# Reshaping an antibody against a SmpA/OmlA domain protein

Our target is a lipoprotein SmpA/OmlA domain-containing protein from Ignavibacteria.

Target sequence: MKKKFLFITLTLAILTSSGCYTVNTLKDQLQNWMGRTETELIHSWGAPSRDYPDGKGGKILIYNEKDYDGSTRIIQMYINKESKIYYFQVRWE

Starting antibody Fv, numbered sequentially along each chain: VH: QVQLVQSGAEVKKPGASVKVSCKASGYTFTDYFMHWVRQAPGQGLEWMGETLPNLGETTYNEKFKGKATMTRDTSTSTAYMELSSLRSEDTAVYYCTISEIPKFYLDYWGQGTLVTVSS VL: DIVMTQTPLSLSVTPGQPASISCRSSQSLLYSDGENRLEWYLQKPGQSPKLLIYKASNRYSGVPDRFSGSGSGTDFTLKISRVEAEDVGVYYCFQNLEQPYTFGQGTKLEIK

The two are predicted to dock like this:
């Protein structure tokens, strides 16, 4: 099973309720990653779809996943120059 | 459609402060970086800093630390830039502009706000 | 800071003739994904800047195909194959690799 399905299965038991439940649970899970290493993230989530420079000697890892409604979930994990996760953003397209 | 509408021109005396606003519409306000760019009369463009998506941390070009303060009000989808202790060399047009990941480019700009500092 | 140097600073072109603008950066703009973090903007008289080219060579939506960007690393070029009257304004290169993000000085394009 592809590593992107981990996000779907991780939130599936919560998706039996409103989209507000899904967003809050995802943000809580992402918050638990703050301070962890890029290596730990890649080991758990696999390779990102792409990465961008954060302008500060670090990078922004981008994970894309299609939701059931055809929207794309974009998760951005900010990695500092010490290879630690320091920020995140999630949005839908 | 995406729009960034800035507050009107200001004339200020040296030593005063000014707060320029940038009202956003047509997109989810907290999903985008907000940037501020300065252009002195007859001069080029100068990046001043940015507000990050989501929680809105601000990063400044070191040149403008202590001069500029960038804030926002997410309930009104409005970004602000305050310039303190104004001097004649602060006379410029100030633009707000946005970017998003994965497209890091500045594809939508406000109309600009002229701030004139004169005695 | 990454210094962006444009040449020429001013350019006067007969309509229908080509134009070429150079931009050099003090450091490589090539990121580990193989893409250059270099953009071109046009500011027409009395207007806000508008994006023309991103990642050194990609035309933004709605930009005429007479505009092209090329180059890699530290040396970049914007070309206009046939200049039209609507192309008048100031052209800026811009790097978004490393903060503070920086523009070139600008190249003013005029019609002869």

Every structure and every change in binding we discuss is a prediction, with no measurement behind it.

## 1. L:p.Arg37Lys

We begin with L:p.Arg37Lys, and the design ranks about level with the start, which we keep. (H: and L: mark the antibody's heavy and light chains; target residues have no prefix.) In CDR-L1, the arginine rests against Tyr52 and Pro53. Lysine preserves the charge but reaches only Pro53, apparently at little net cost.

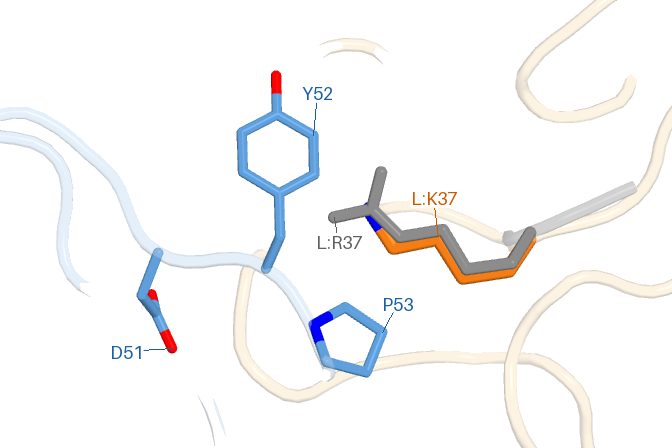
L:p.Arg37Lys is shown with the old side chain gray, the new one orange, and target Asp51, Tyr52 and Pro53 blue. Here and below, any dashes link polar atoms that lie close in one sampled model; only those that persist from model to model count as bonds in the text.

## 2. H:p.Phe104Leu

With H:p.Phe104Leu in CDR-H3, predicted affinity hardly moves. Phenylalanine lies against Tyr52 and Ile60, whereas the smaller leucine makes no lasting contact. Elsewhere H:Asn54 gains a hydrogen bond to Tyr87, which may offset the loss.

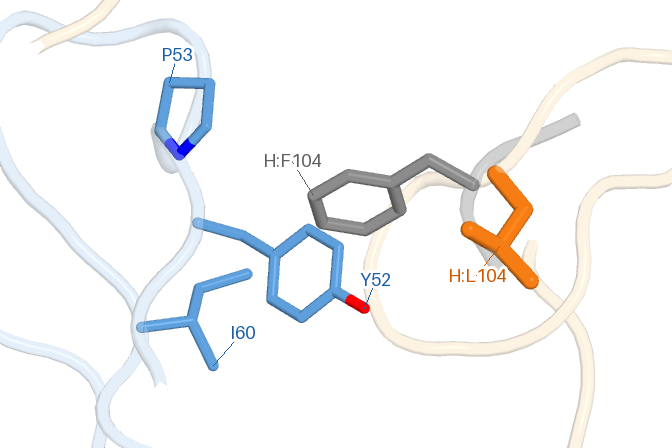
H:p.Phe104Leu appears beside target Tyr52, Pro53 and Ile60.

## 3. H:p.Asn54Leu/H:p.Glu57Gln

Now take two CDR-H2 replacements, H:p.Asn54Leu/H:p.Glu57Gln: predicted binding is far weaker. The asparagine touches Gln89 and hydrogen-bonds to the Phe88 backbone, a bond leucine's side chain cannot make. The glutamate only grazes Tyr87. The variant cannot be placed reliably, and we cannot divide the blame.

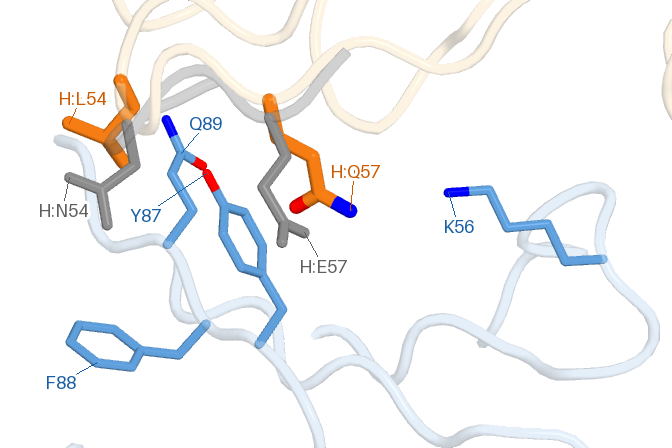
H:p.Asn54Leu/H:p.Glu57Gln is laid onto the earlier pose, near target Tyr87, Phe88 and Gln89.

## 4. H:p.Phe104Val/L:p.Leu97Pro

The pair H:p.Phe104Val/L:p.Leu97Pro ranks far worse, with no dependable binding geometry. Beforehand, the phenylalanine covers Tyr52 and Ile60, and the CDR-L3 leucine meets Pro53. Shrinking both may strip too much from one patch, or proline may distort its loop.

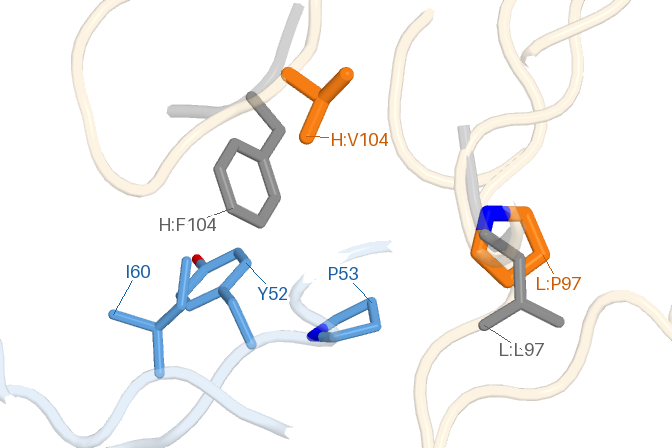
H:p.Phe104Val/L:p.Leu97Pro is overlaid on the earlier pose with target Tyr52, Pro53 and Ile60.

## 5. H:p.Glu57Val

On its own, H:p.Glu57Val is far inferior by the score, and the antibody's placement becomes uncertain. Glutamate's faint contact with Tyr87 does not explain this. Perhaps CDR-H2 needs the charge, or accommodates a branched, nonpolar side chain poorly here.

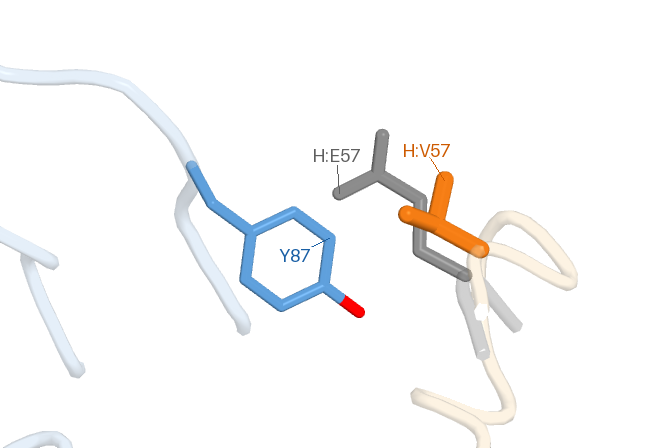
H:p.Glu57Val is shown with target Tyr87.

## 6. L:p.Tyr101Asp

In CDR-L3, L:p.Tyr101Asp leaves predicted binding about the same. Tyrosine leans on Gly55, while aspartate finds no consistent partner. Notice that the antibody also docks differently, so the tie says little about the ring's value in the original arrangement.

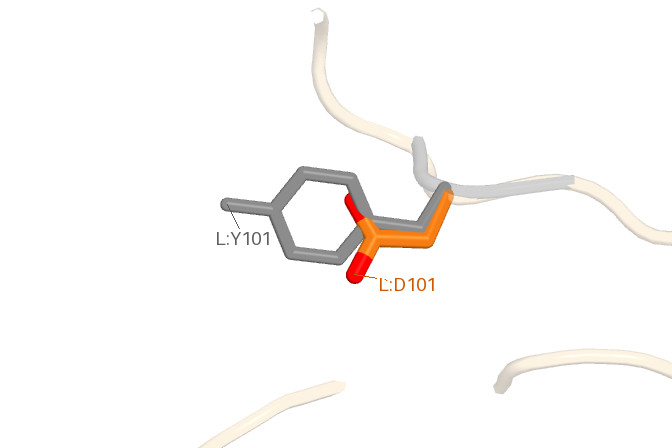
L:p.Tyr101Asp is shown with the old binder laid onto the new pose and no target residue close enough to draw.

## 7. H:p.Asn54Arg/H:p.Glu57Leu

Back in CDR-H2, H:p.Asn54Arg/H:p.Glu57Leu makes predicted affinity fall steeply, leaving no trustworthy complex to inspect. Losing asparagine's bond to Phe88 could matter. But we again remove the glutamate beside Tyr87, and design 5 shows that replacing it alone can be enough.

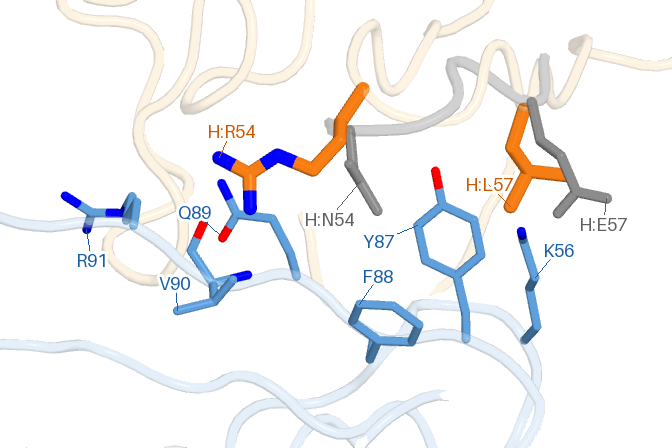
H:p.Asn54Arg/H:p.Glu57Leu is placed on the earlier pose beside target Tyr87, Phe88, Gln89 and Arg91.

## 8. H:p.Leu52Val/L:p.Tyr31Trp

Combining H:p.Leu52Val/L:p.Tyr31Trp gives essentially a tie. In CDR-H2, valine touches Tyr87 as leucine does. In CDR-L1, tryptophan keeps tyrosine's hydrogen bond to Asp51 and its contact with Tyr52 and Pro53, loses the bond to the Tyr52 backbone, and reaches Lys59. Similar chemistry seems to do a similar job.

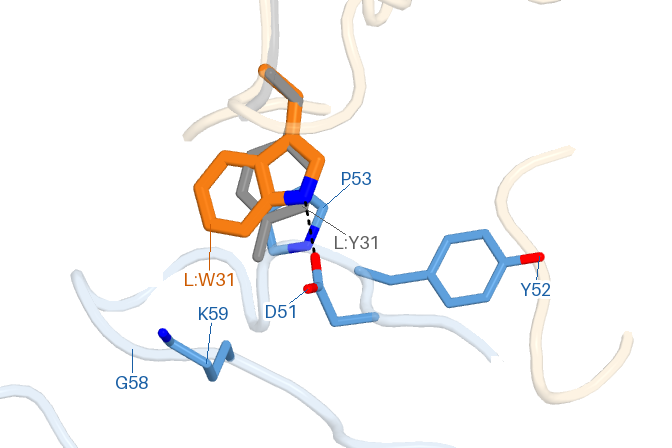
L:p.Tyr31Trp appears among target Asp51, Tyr52, Pro53 and Lys59.

## 9. H:p.Asn54Leu/H:p.Pro102Gly

With H:p.Asn54Leu/H:p.Pro102Gly, the design ranks far worse than the start, still our best design so far. No convincing pose emerges. We remove both the amide that bonds to Phe88 and the CDR-H3 proline ring that sits against Tyr52. Glycine may loosen that loop, though either replacement could be responsible.

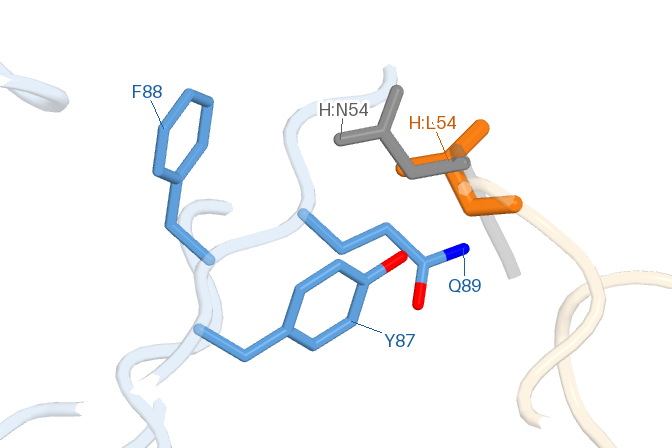
H:p.Asn54Leu is drawn with target Tyr87, Phe88 and Gln89.

## 10. L:p.Asp33Asn

When we make L:p.Asp33Asn, predicted affinity rises. This CDR-L1 aspartate sits just within reach of Asp51, another negative residue. Asparagine is similar in size but neutral, and donates a hydrogen bond to the Asp51 backbone. That bond and reduced repulsion plausibly outweigh the loss of two heavy-chain interactions, H:Asp31 with Gln89 and H:Leu52 with Tyr87. We carry this replacement forward.

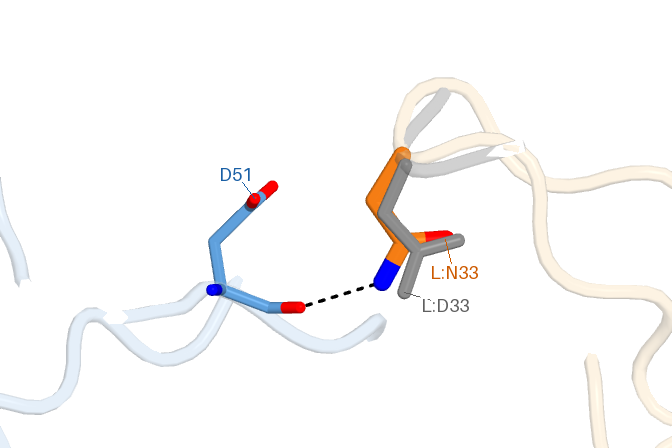
L:p.Asp33Asn is shown next to target Asp51.

## 11. L:p.Asn96Trp

Add L:p.Asn96Trp, and predicted binding is much weaker than for the best design so far. The CDR-L3 asparagine merely brushes Pro53. Tryptophan may be too bulky here, but without a reliable pose that remains a guess.

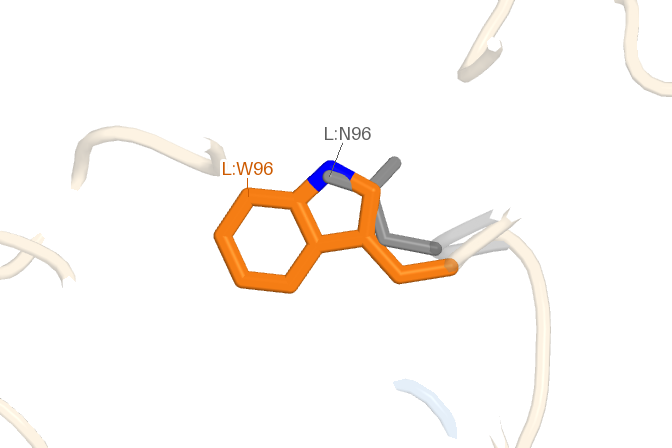
L:p.Asn96Trp is laid onto the earlier pose, with no target residue near enough to show.

## 12. H:p.Pro102Met/L:p.Leu97Trp

The combination H:p.Pro102Met/L:p.Leu97Trp proves far inferior by the score, and its docking is unresolved. The original proline and leucine fit against the neighbors Tyr52 and Pro53, respectively. Larger side chains may crowd this patch, or CDR-H3 may miss proline's rigidity.

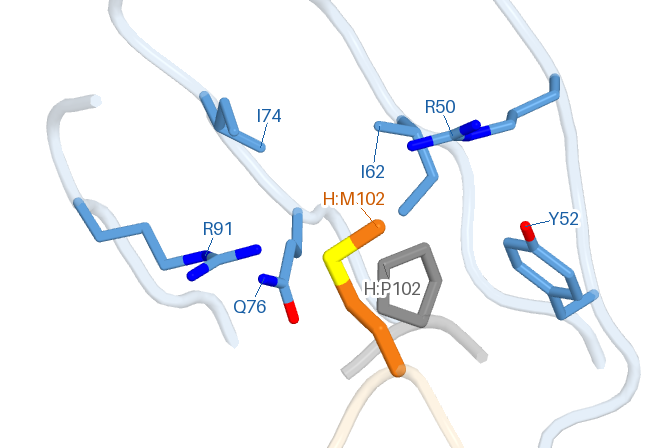
H:p.Pro102Met appears with target residues including Tyr52, Ile62, Gln76 and Arg91.

## 13. L:p.Tyr101Leu

With L:p.Tyr101Leu, predicted affinity falls sharply and no clear binding mode remains. A flat ring may suit Gly55, which has no side chain, better than branched leucine does. Recall that aspartate ties here, but in another pose and an earlier background.

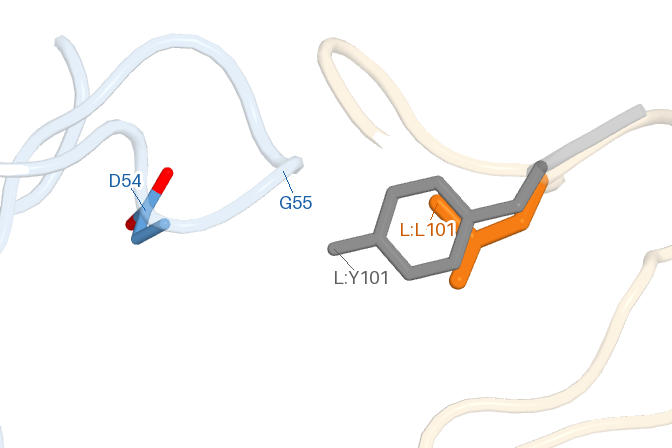
L:p.Tyr101Leu is shown near target Asp54 and Gly55.

## 14. L:p.Tyr31Glu

Next comes L:p.Tyr31Glu, which ranks far worse. Tyrosine donates a hydrogen bond to Asp51 and spreads its ring over Tyr52 and Pro53. Glutamate offers neither donor nor ring, and probably repels Asp51, although the modelled complex is too uncertain to confirm this.

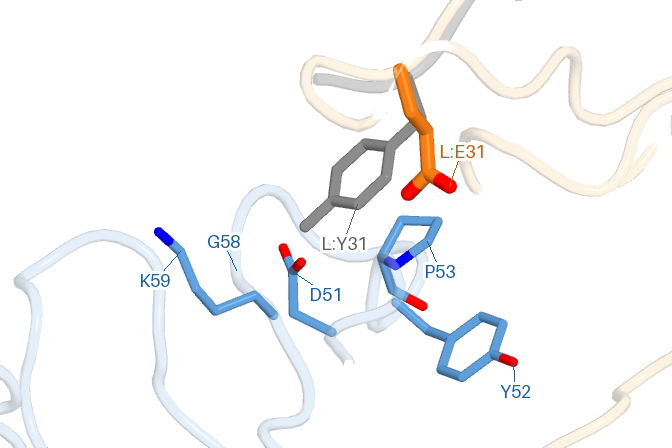
L:p.Tyr31Glu is superimposed on the earlier pose beside target Asp51, Tyr52 and Pro53.

## 15. H:p.Leu55Met

After H:p.Leu55Met in CDR-H2, predicted binding is stronger. Both side chains touch Tyr87, but now the backbones of H:Met55 and H:Pro53 also hydrogen-bond to it. The interactions of H:Asp31 with Gln89 and H:Leu52 with Tyr87 return too. Flexible, unbranched methionine may let the loop settle more closely. It joins L:Asn33 in the best design so far.

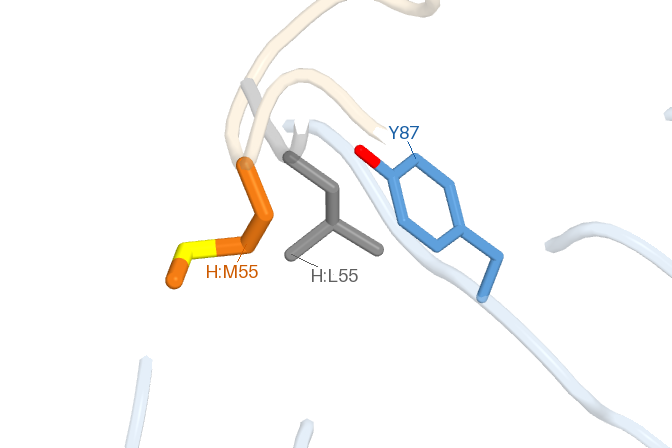
H:p.Leu55Met is drawn alongside target Tyr87.

## 16. L:p.Tyr31Trp

Tried alone on this background, L:p.Tyr31Trp ranks about the same. Tryptophan again preserves the bond to Asp51 and covers Tyr52 and Pro53, trading close packing with Asp51 for Lys59. Either aromatic donor seems to serve, and tyrosine stays.

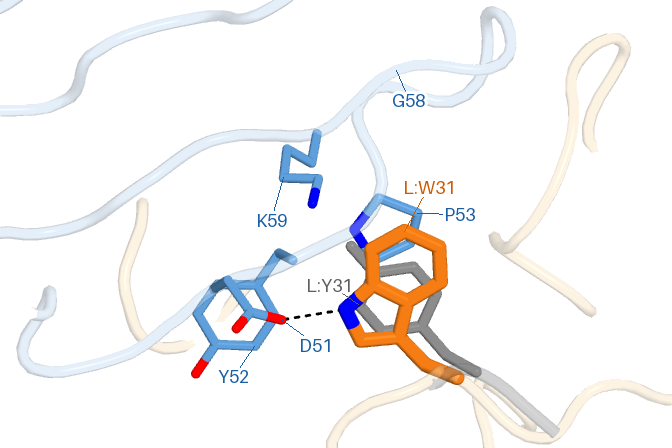
L:p.Tyr31Trp is shown against target Asp51, Tyr52, Pro53 and Lys59.

## 17. H:p.Asn54Tyr/L:p.Arg37Trp

The design carrying H:p.Asn54Tyr/L:p.Arg37Trp is superior by the score, and we keep both replacements. Tyrosine gives up asparagine's hydrogen bond but lies along Phe88, Gln89 and Val90. Tryptophan spans Tyr52 and Pro53, where arginine by now touches only Pro53. Elsewhere, H:Asp31 gains a salt bridge to Arg91, while heavy-chain contacts with Tyr78 and Ile62 disappear. Broader aromatic contact is a plausible explanation, but we cannot credit either replacement alone.

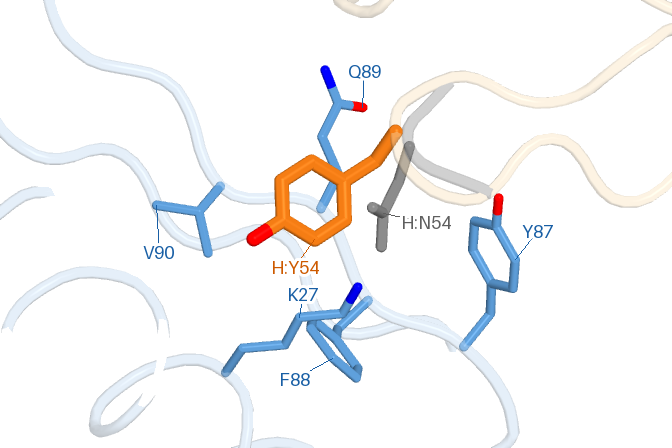
H:p.Asn54Tyr appears with target Lys27, Tyr87, Phe88, Gln89 and Val90.

## What this target wants

Design 17 is our overall best, combining H:p.Asn54Tyr/H:p.Leu55Met/L:p.Asp33Asn/L:p.Arg37Trp. It ranks far better than the start, and its interface is predicted with confidence.

Its sequence: VH: QVQLVQSGAEVKKPGASVKVSCKASGYTFTDYFMHWVRQAPGQGLEWMGETLPYMGETTYNEKFKGKATMTRDTSTSTAYMELSSLRSEDTAVYYCTISEIPKFYLDYWGQGTLVTVSS VL: DIVMTQTPLSLSVTPGQPASISCRSSQSLLYSNGENWLEWYLQKPGQSPKLLIYKASNRYSGVPDRFSGSGSGTDFTLKISRVEAEDVGVYYCFQNLEQPYTFGQGTKLEIK

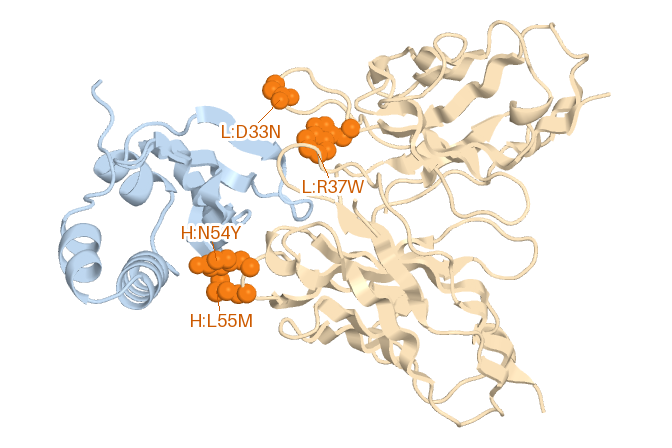
The whole final complex shows the target in pale blue, the binder in pale orange, and side chains that differ from the start as orange spheres.

So what do the predictions favor? Around Asp51, Tyr52 and Pro53, they favor rings and neutral hydrogen-bond donors: L:Tyr31 or tryptophan in its place, and L:Asn33. L:Trp37, L:Leu97, H:Ile101, H:Pro102 and H:Phe104 supply the surrounding nonpolar surface, though leucine can stand in for H:Phe104. Nearby, L:Gln99 and L:Tyr101 meet Gly55.

Along the strand from Tyr87 to Val90, they favor flexible, hydrophobic H:Met55, backbone hydrogen bonds from CDR-H2 to Tyr87, and aromatic H:Tyr54, tested only together with L:Trp37. Acidic side chains fit opposite the target's arginines, with H:Asp31 and H:Glu100 at Arg91, and L:Glu35 at Arg50.

The predictions disfavor negative charge facing Asp51, tryptophan in place of L:Asn96, and leucine in place of L:Tyr101. Replacing H:Pro102 or L:Leu97 looks risky, although that evidence comes only from pairs. Finally, they favor keeping H:Glu57: every design that replaces it ranks far worse, however slight its starting contact appears.